The target was a Blastopirellula toxin of the RelE/ParE family, part of a type II toxin-antitoxin system. Its binding site combined a helical surface, rich in alanine and leucine and bordered by basic side chains, with a short stretch of strand.

Target sequence: MSRLRYSADAKTDLTNIAAHIAGDEPIAARRWLSKLREKCRFIASQPDIGDVREELGSDIRATALGRYVIYFRHRASGVEIVRILPGDCDPMYQQL

The starting minibinder had 64 residues, with an N-terminal loop and two helices: QFDFSFSSEDLRKFFLTNMAARAKRLLKEAKKSGGLSKEEMKKILKEAAKEAREFVMEMLEEEQ

Every structure and every verdict on binding here came from computation, not from experiment. Target residues are marked as such below; all others belong to the binder.

## Variant 1: D3S and R22G

D3 grazed target L4, and R22 in the first helix rested on target A22. With both replaced, predicted affinity fell sharply, and no reliable binding mode emerged. Glycine may have loosened the helix, although its effect was not isolated.

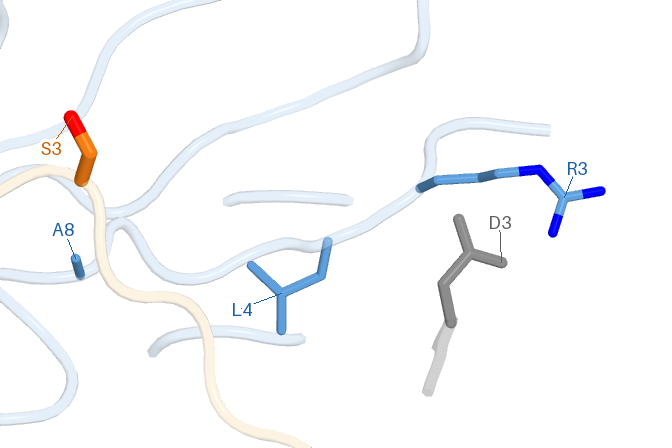
D3S overlaid on the earlier pose, with the old side chain gray, the new one orange and target R3, L4 and A8 blue. Here and below, any dashes link polar atoms that lie close in one sampled model; the text goes by what most predictions agree on, which may be fewer bonds.

## Variant 2: N18P, E51H and E62W

N18 touched target A19, E51 brushed target P26, and E62 met target R37 and R41. The combination was predicted to be deleterious and left the binder's placement uncertain. Proline within a helix and a lost acid beside arginines were both plausible causes.

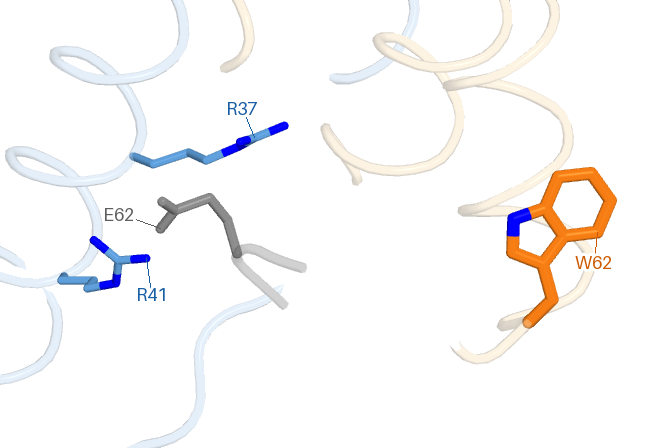
E62W overlaid on the earlier pose, beside target R37 and R41.

## Variant 3: N18A and E58D

These mutations shortened N18, next to target A19, and E58, which formed a salt bridge with target R30. They were predicted to diminish binding greatly. No dependable complex resulted, but the shorter side chains may have fallen short of their partners.

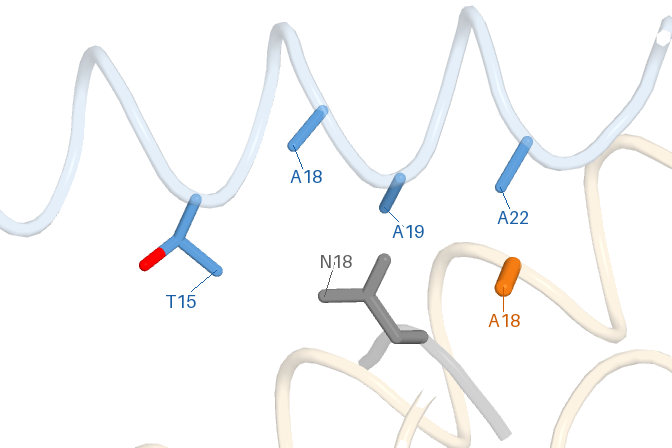
N18A with target T15, A18, A19 and A22.

## Variant 4: E61K

E61, late in the second helix, had no lasting contact with the target. Reversing its charge lowered predicted affinity and left the pose unresolved. Repulsion from the target's arginines was conceivable, but no contact demonstrated it.

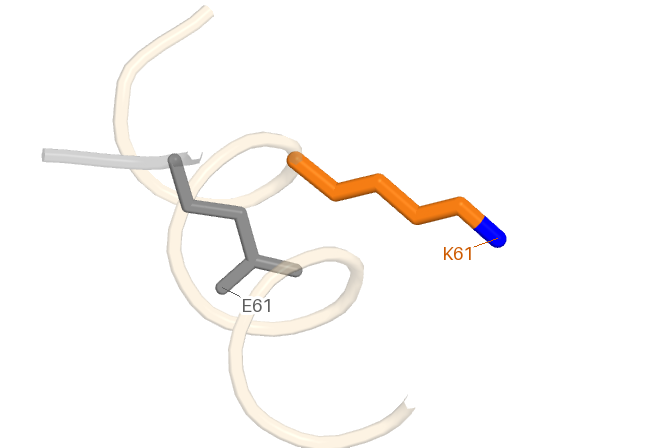
E61K overlaid on the earlier pose, with no target residue near enough to draw.

## Variant 5: S5N, R12E and E62D

S5 touched target R5 and K11, R12 had no regular partner, and E62 met target R37 and R41. Together the mutations were predicted to be strongly deleterious. Without a trustworthy pose, the loss could not be traced to any one of them.

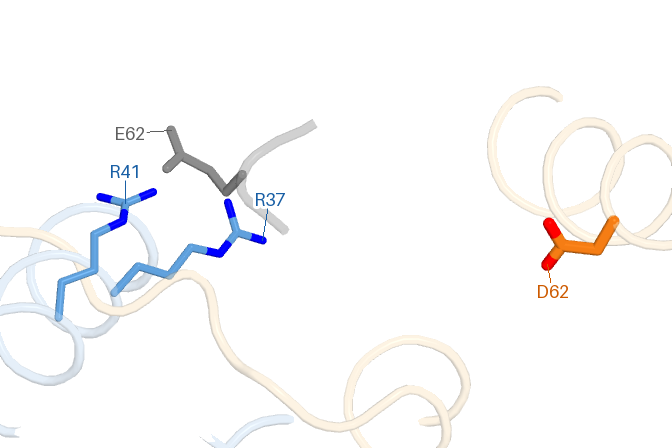
E62D overlaid on the earlier pose, near target R37 and R41.

## Variant 6: F2Y and D3K

Both loop residues only skimmed target L4. Predicted affinity fell, and the binder found no settled position. Lysine may have been poorly suited to a strand bearing target R3 and R5.

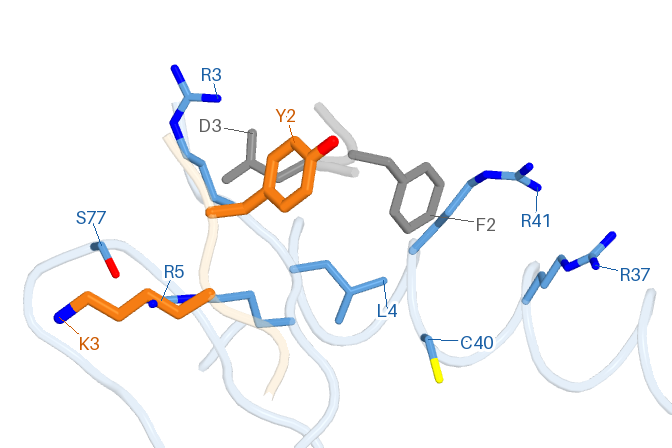
F2Y and D3K overlaid on the earlier pose, with target residues including R3, L4 and R5.

## Variant 7: N18V, M59L and E61K

N18 lay against target A19 and M59 against target R37, while E61 lacked a steady partner. Predicted affinity rose sharply, and this variant replaced the starting sequence as the best design so far.

V18 kept the contact with target A19, L59 reached target L14 and L33, and K61 grazed target R37. Elsewhere, R22 gained hydrogen bonds to the backbone of target A22 and G23, and R25 a salt bridge to target D24, although R25, F55 and E58 each lost some packing. Valine against alanine and leucine among leucines probably made a better hydrophobic match. Neither was tested alone, but E61K by itself had been unfavorable, making them the likelier contributors.

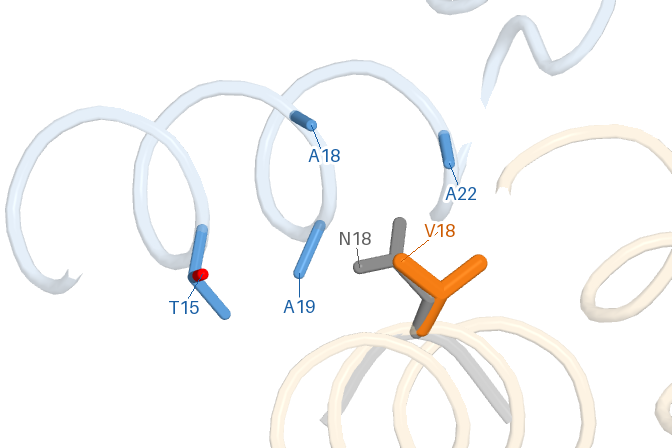
N18V among target T15, A18, A19 and A22.

## Variant 8: R25L

R25, in the first helix, covered target G23 and paired with target D24. Leucine was predicted to diminish binding severely. It touched both residues but could not form the salt bridge, while S5 lost contacts with the target strand and R22 lost its hydrogen bond to target A22. The penalty may have reflected these losses together.

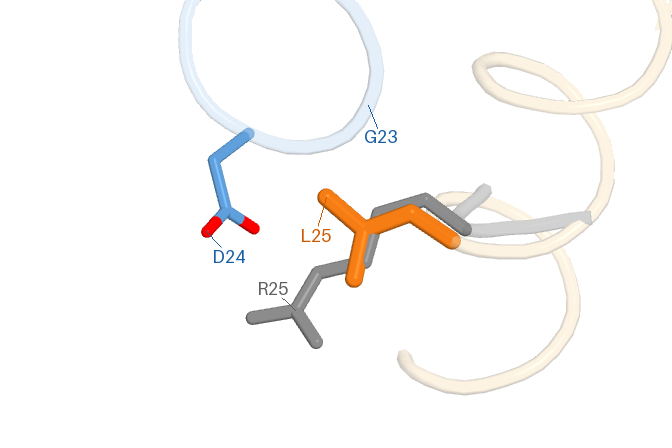
R25L beside target G23 and D24.

## Variant 9: R22Y

R22 hydrogen-bonded to the backbone of target A22 and G23 and leaned on target A22 and P26. The mutation was predicted to be deleterious. Tyrosine retained only target P26, and R25 traded its salt bridge with target D24 for a hydrogen bond to that residue's backbone. The rigid ring may have fitted this corner poorly.

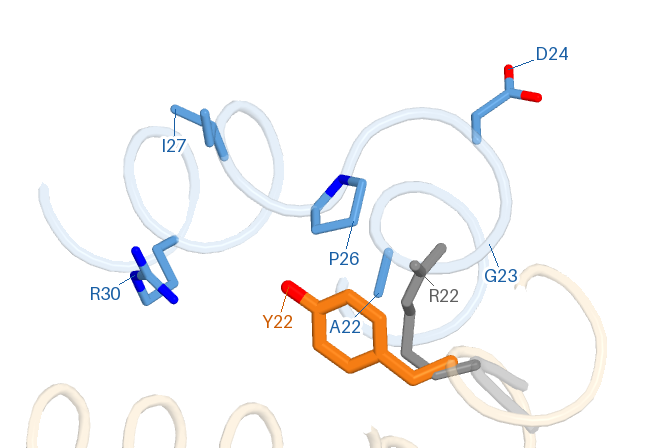
R22Y with target residues including A22, G23, D24 and P26.

## Variant 10: R22V

The same arginine, bonded to target A22 and G23, was next shortened to valine. The change was predicted to be neutral and was not kept. V22 only brushed target A22, and R25 again lost its salt bridge. Those polar contacts therefore seemed dispensable here, suggesting that tyrosine's cost came from bulk and that R25L had cost more than a salt bridge.

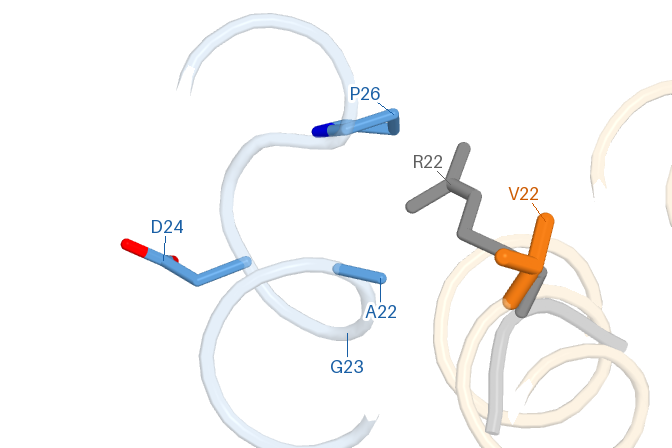
R22V near target A22, G23, D24 and P26.

## Variant 11: E58R

E58, in the second helix, lay against target L33 and S34, hydrogen-bonding to the latter. With arginine, predicted affinity fell. The hydrogen bond survived, but R58 sat close to target R30, so repulsion between like charges was the likely cause.

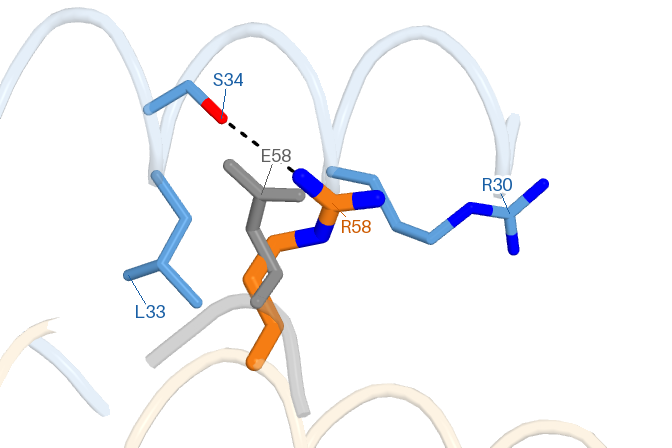
E58R with target R30, L33 and S34.

## Variant 12: V18K, E51Y and E62D

V18 contacted target A19, E51 rested on target P26, and E62 just reached target R37. A large fall in predicted affinity followed, with no credible pose. Placing a charged lysine against alanine was one possible cause among the three.

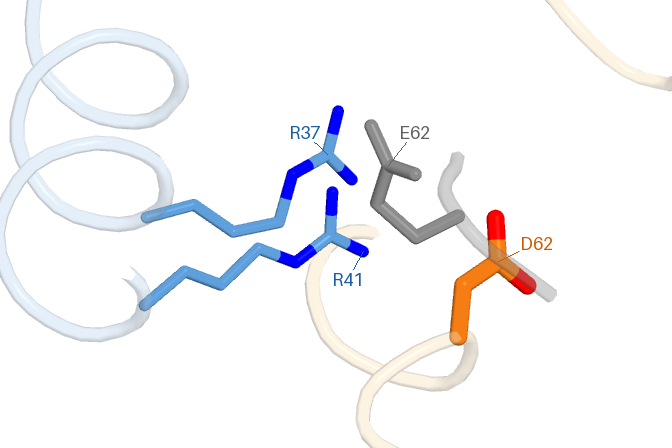
E62D beside target R37 and R41.

## Variant 13: F55L

F55, in the second helix, spanned target A22, P26, A29 and R30. Leucine was predicted to boost binding and became part of the best design so far. L55 kept target A29 and R30 but exchanged the other partners for target L33, and E58 regained packing against target R30. The smaller, branched side chain probably nestled more closely against this target helix, outweighing contacts lost by S5 and R22.

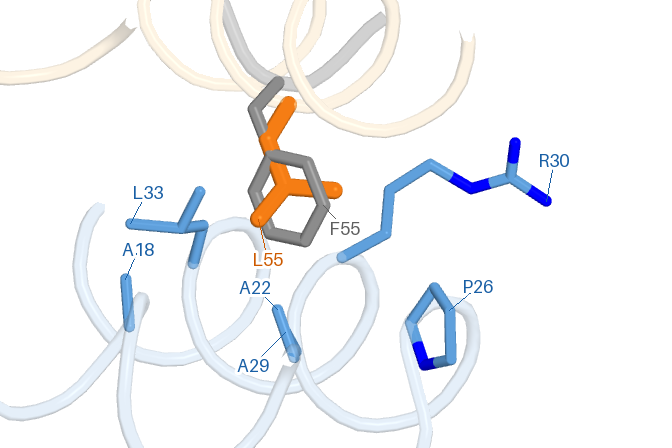
F55L among target A18, A22, P26, A29, R30 and L33.

## Variant 14: F6L, F14H and E62Q

F6 lay on target Y6 and K11, F14 covered target L14, T15 and A18, and E62 now formed salt bridges with target R37 and R41. The set was predicted to be highly deleterious and gave no reliable complex. Poorer hydrophobic packing and the missing charge could each have contributed.

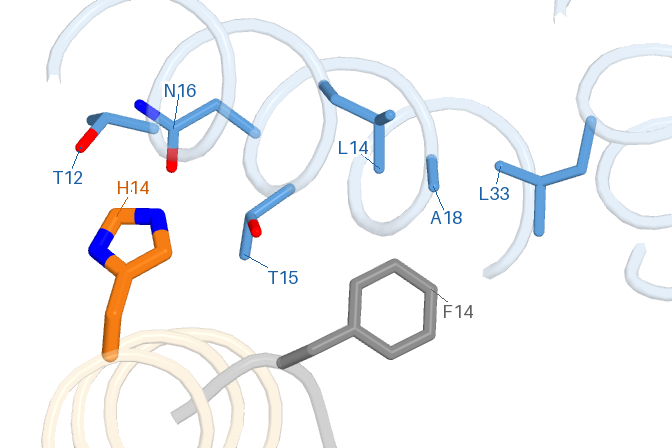
F14H overlaid on the earlier pose, with target residues including L14, T15 and A18.

## Variant 15: F2Y, F6Q and L59Q

F2 had no consistent contact, whereas F6 touched target Y6 and K11, and L59 touched target L14. Predicted affinity fell steeply, and the pose became uncertain. Polar glutamines probably made poor substitutes at these hydrophobic contacts.

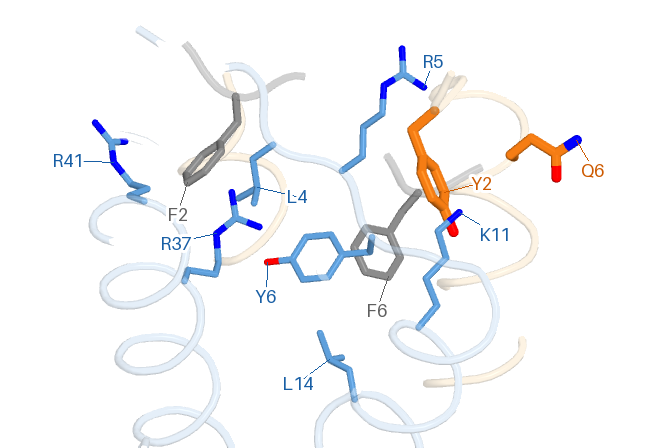
F2Y and F6Q overlaid on the earlier pose, with target residues including Y6, K11 and L14.

## Variant 16: S5T and E62D

S5 hydrogen-bonded to the backbone of target Y6 and, through its own backbone, to target K11; E62 paired with target R37 and R41. The pair of mutations was predicted to be beneficial, and both joined the best design so far.

T5 bonded to the backbone of target L4, pressed against target Y6 and kept the bond to target K11, while F6 gained target L14. D62 preserved both salt bridges and packed against target R41. Threonine's extra methyl group may have seated the loop better. The credit could not be divided, however, and E62D had also appeared in two unfavorable combinations.

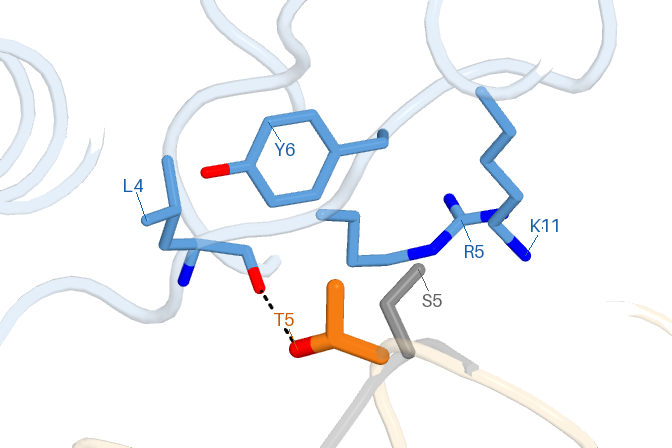
S5T with target L4, R5, Y6 and K11.

## Variant 17: D3E

D3 by now formed a salt bridge with target R3. Lengthening it left predicted affinity about level, and aspartate stayed. E3 paired with target R5 instead, apparently an even exchange.

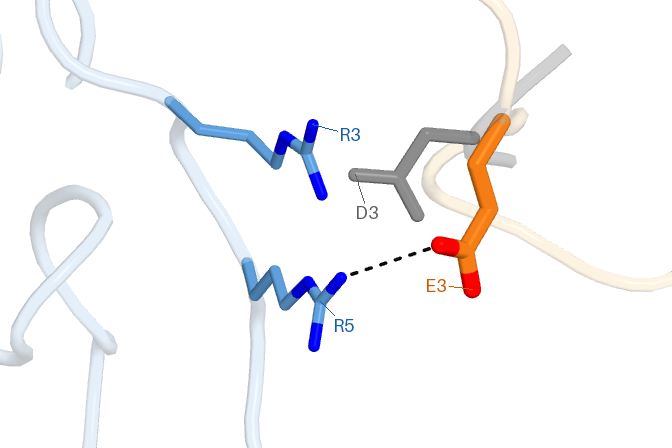
D3E with target R3 and R5.

## Variant 18: V18P and L55S

V18 sat on target A19, and L55 on target A29, R30 and L33. The mutations were predicted to diminish binding drastically, and no clear pose remained. Proline probably distorted the first helix, while serine offered little hydrophobic surface on the second.

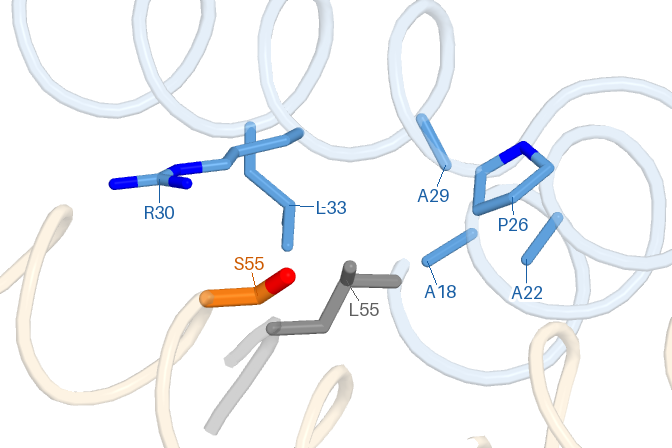
L55S overlaid on the earlier pose, with target residues including A29, R30 and L33.

## Variant 19: F2M

F2 made no sustained contact with the target. Methionine was predicted to be neutral and was not adopted. It found no partner either, which probably explained the indifference.

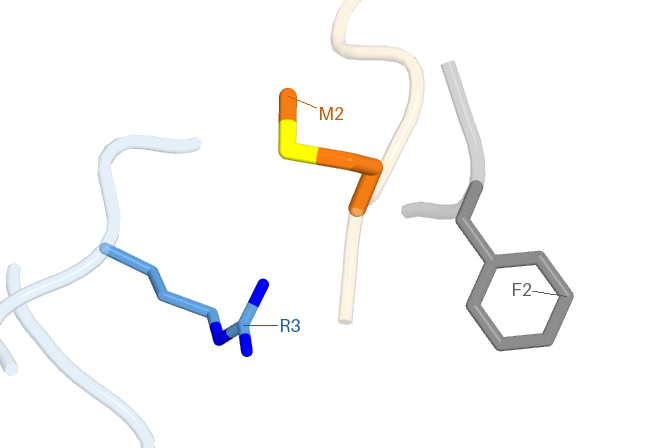
F2M near target R3.

## The final design

The best design overall was variant 16, carrying S5T, N18V, F55L, M59L, E61K and E62D. Its interface was modelled with confidence, and its predicted affinity stood far above that of the start.

Final sequence: QFDFTFSSEDLRKFFLTVMAARAKRLLKEAKKSGGLSKEEMKKILKEAAKEARELVMELLKDEQ

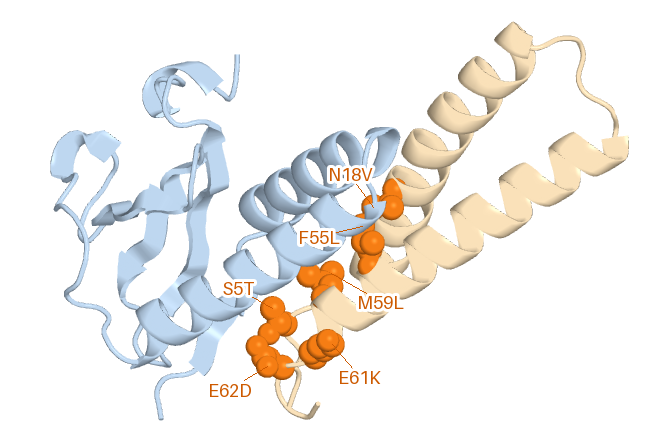
The final complex, with the target pale blue, the binder pale orange and side chains that differ from the start as orange spheres.

## What the target wanted

The predictions favored a hydrophobic center: phenylalanines at 6 and 14 around target L14, valine at 18 against target A19, and leucines at 55 and 59 facing target A29, L33 and L14. Of these, only leucine at 55 was supported by a single mutation.

At the rim, they favored threonine at 5 along the target strand, arginine at 25 near target D24, and acids at 3, 10, 58 and 62 opposite target R3, K11, R30, R37 and R41. Methionine at 2, glutamate at 3 and valine at 22 were tolerated. K61 was carried along without evidence of benefit and ended near the like charge of target R30.

The predictions disfavored arginine at 58, leucine at 25 and tyrosine at 22. On the weaker evidence of combined mutations, they also argued against proline or glycine in the first helix and polar side chains in the hydrophobic center.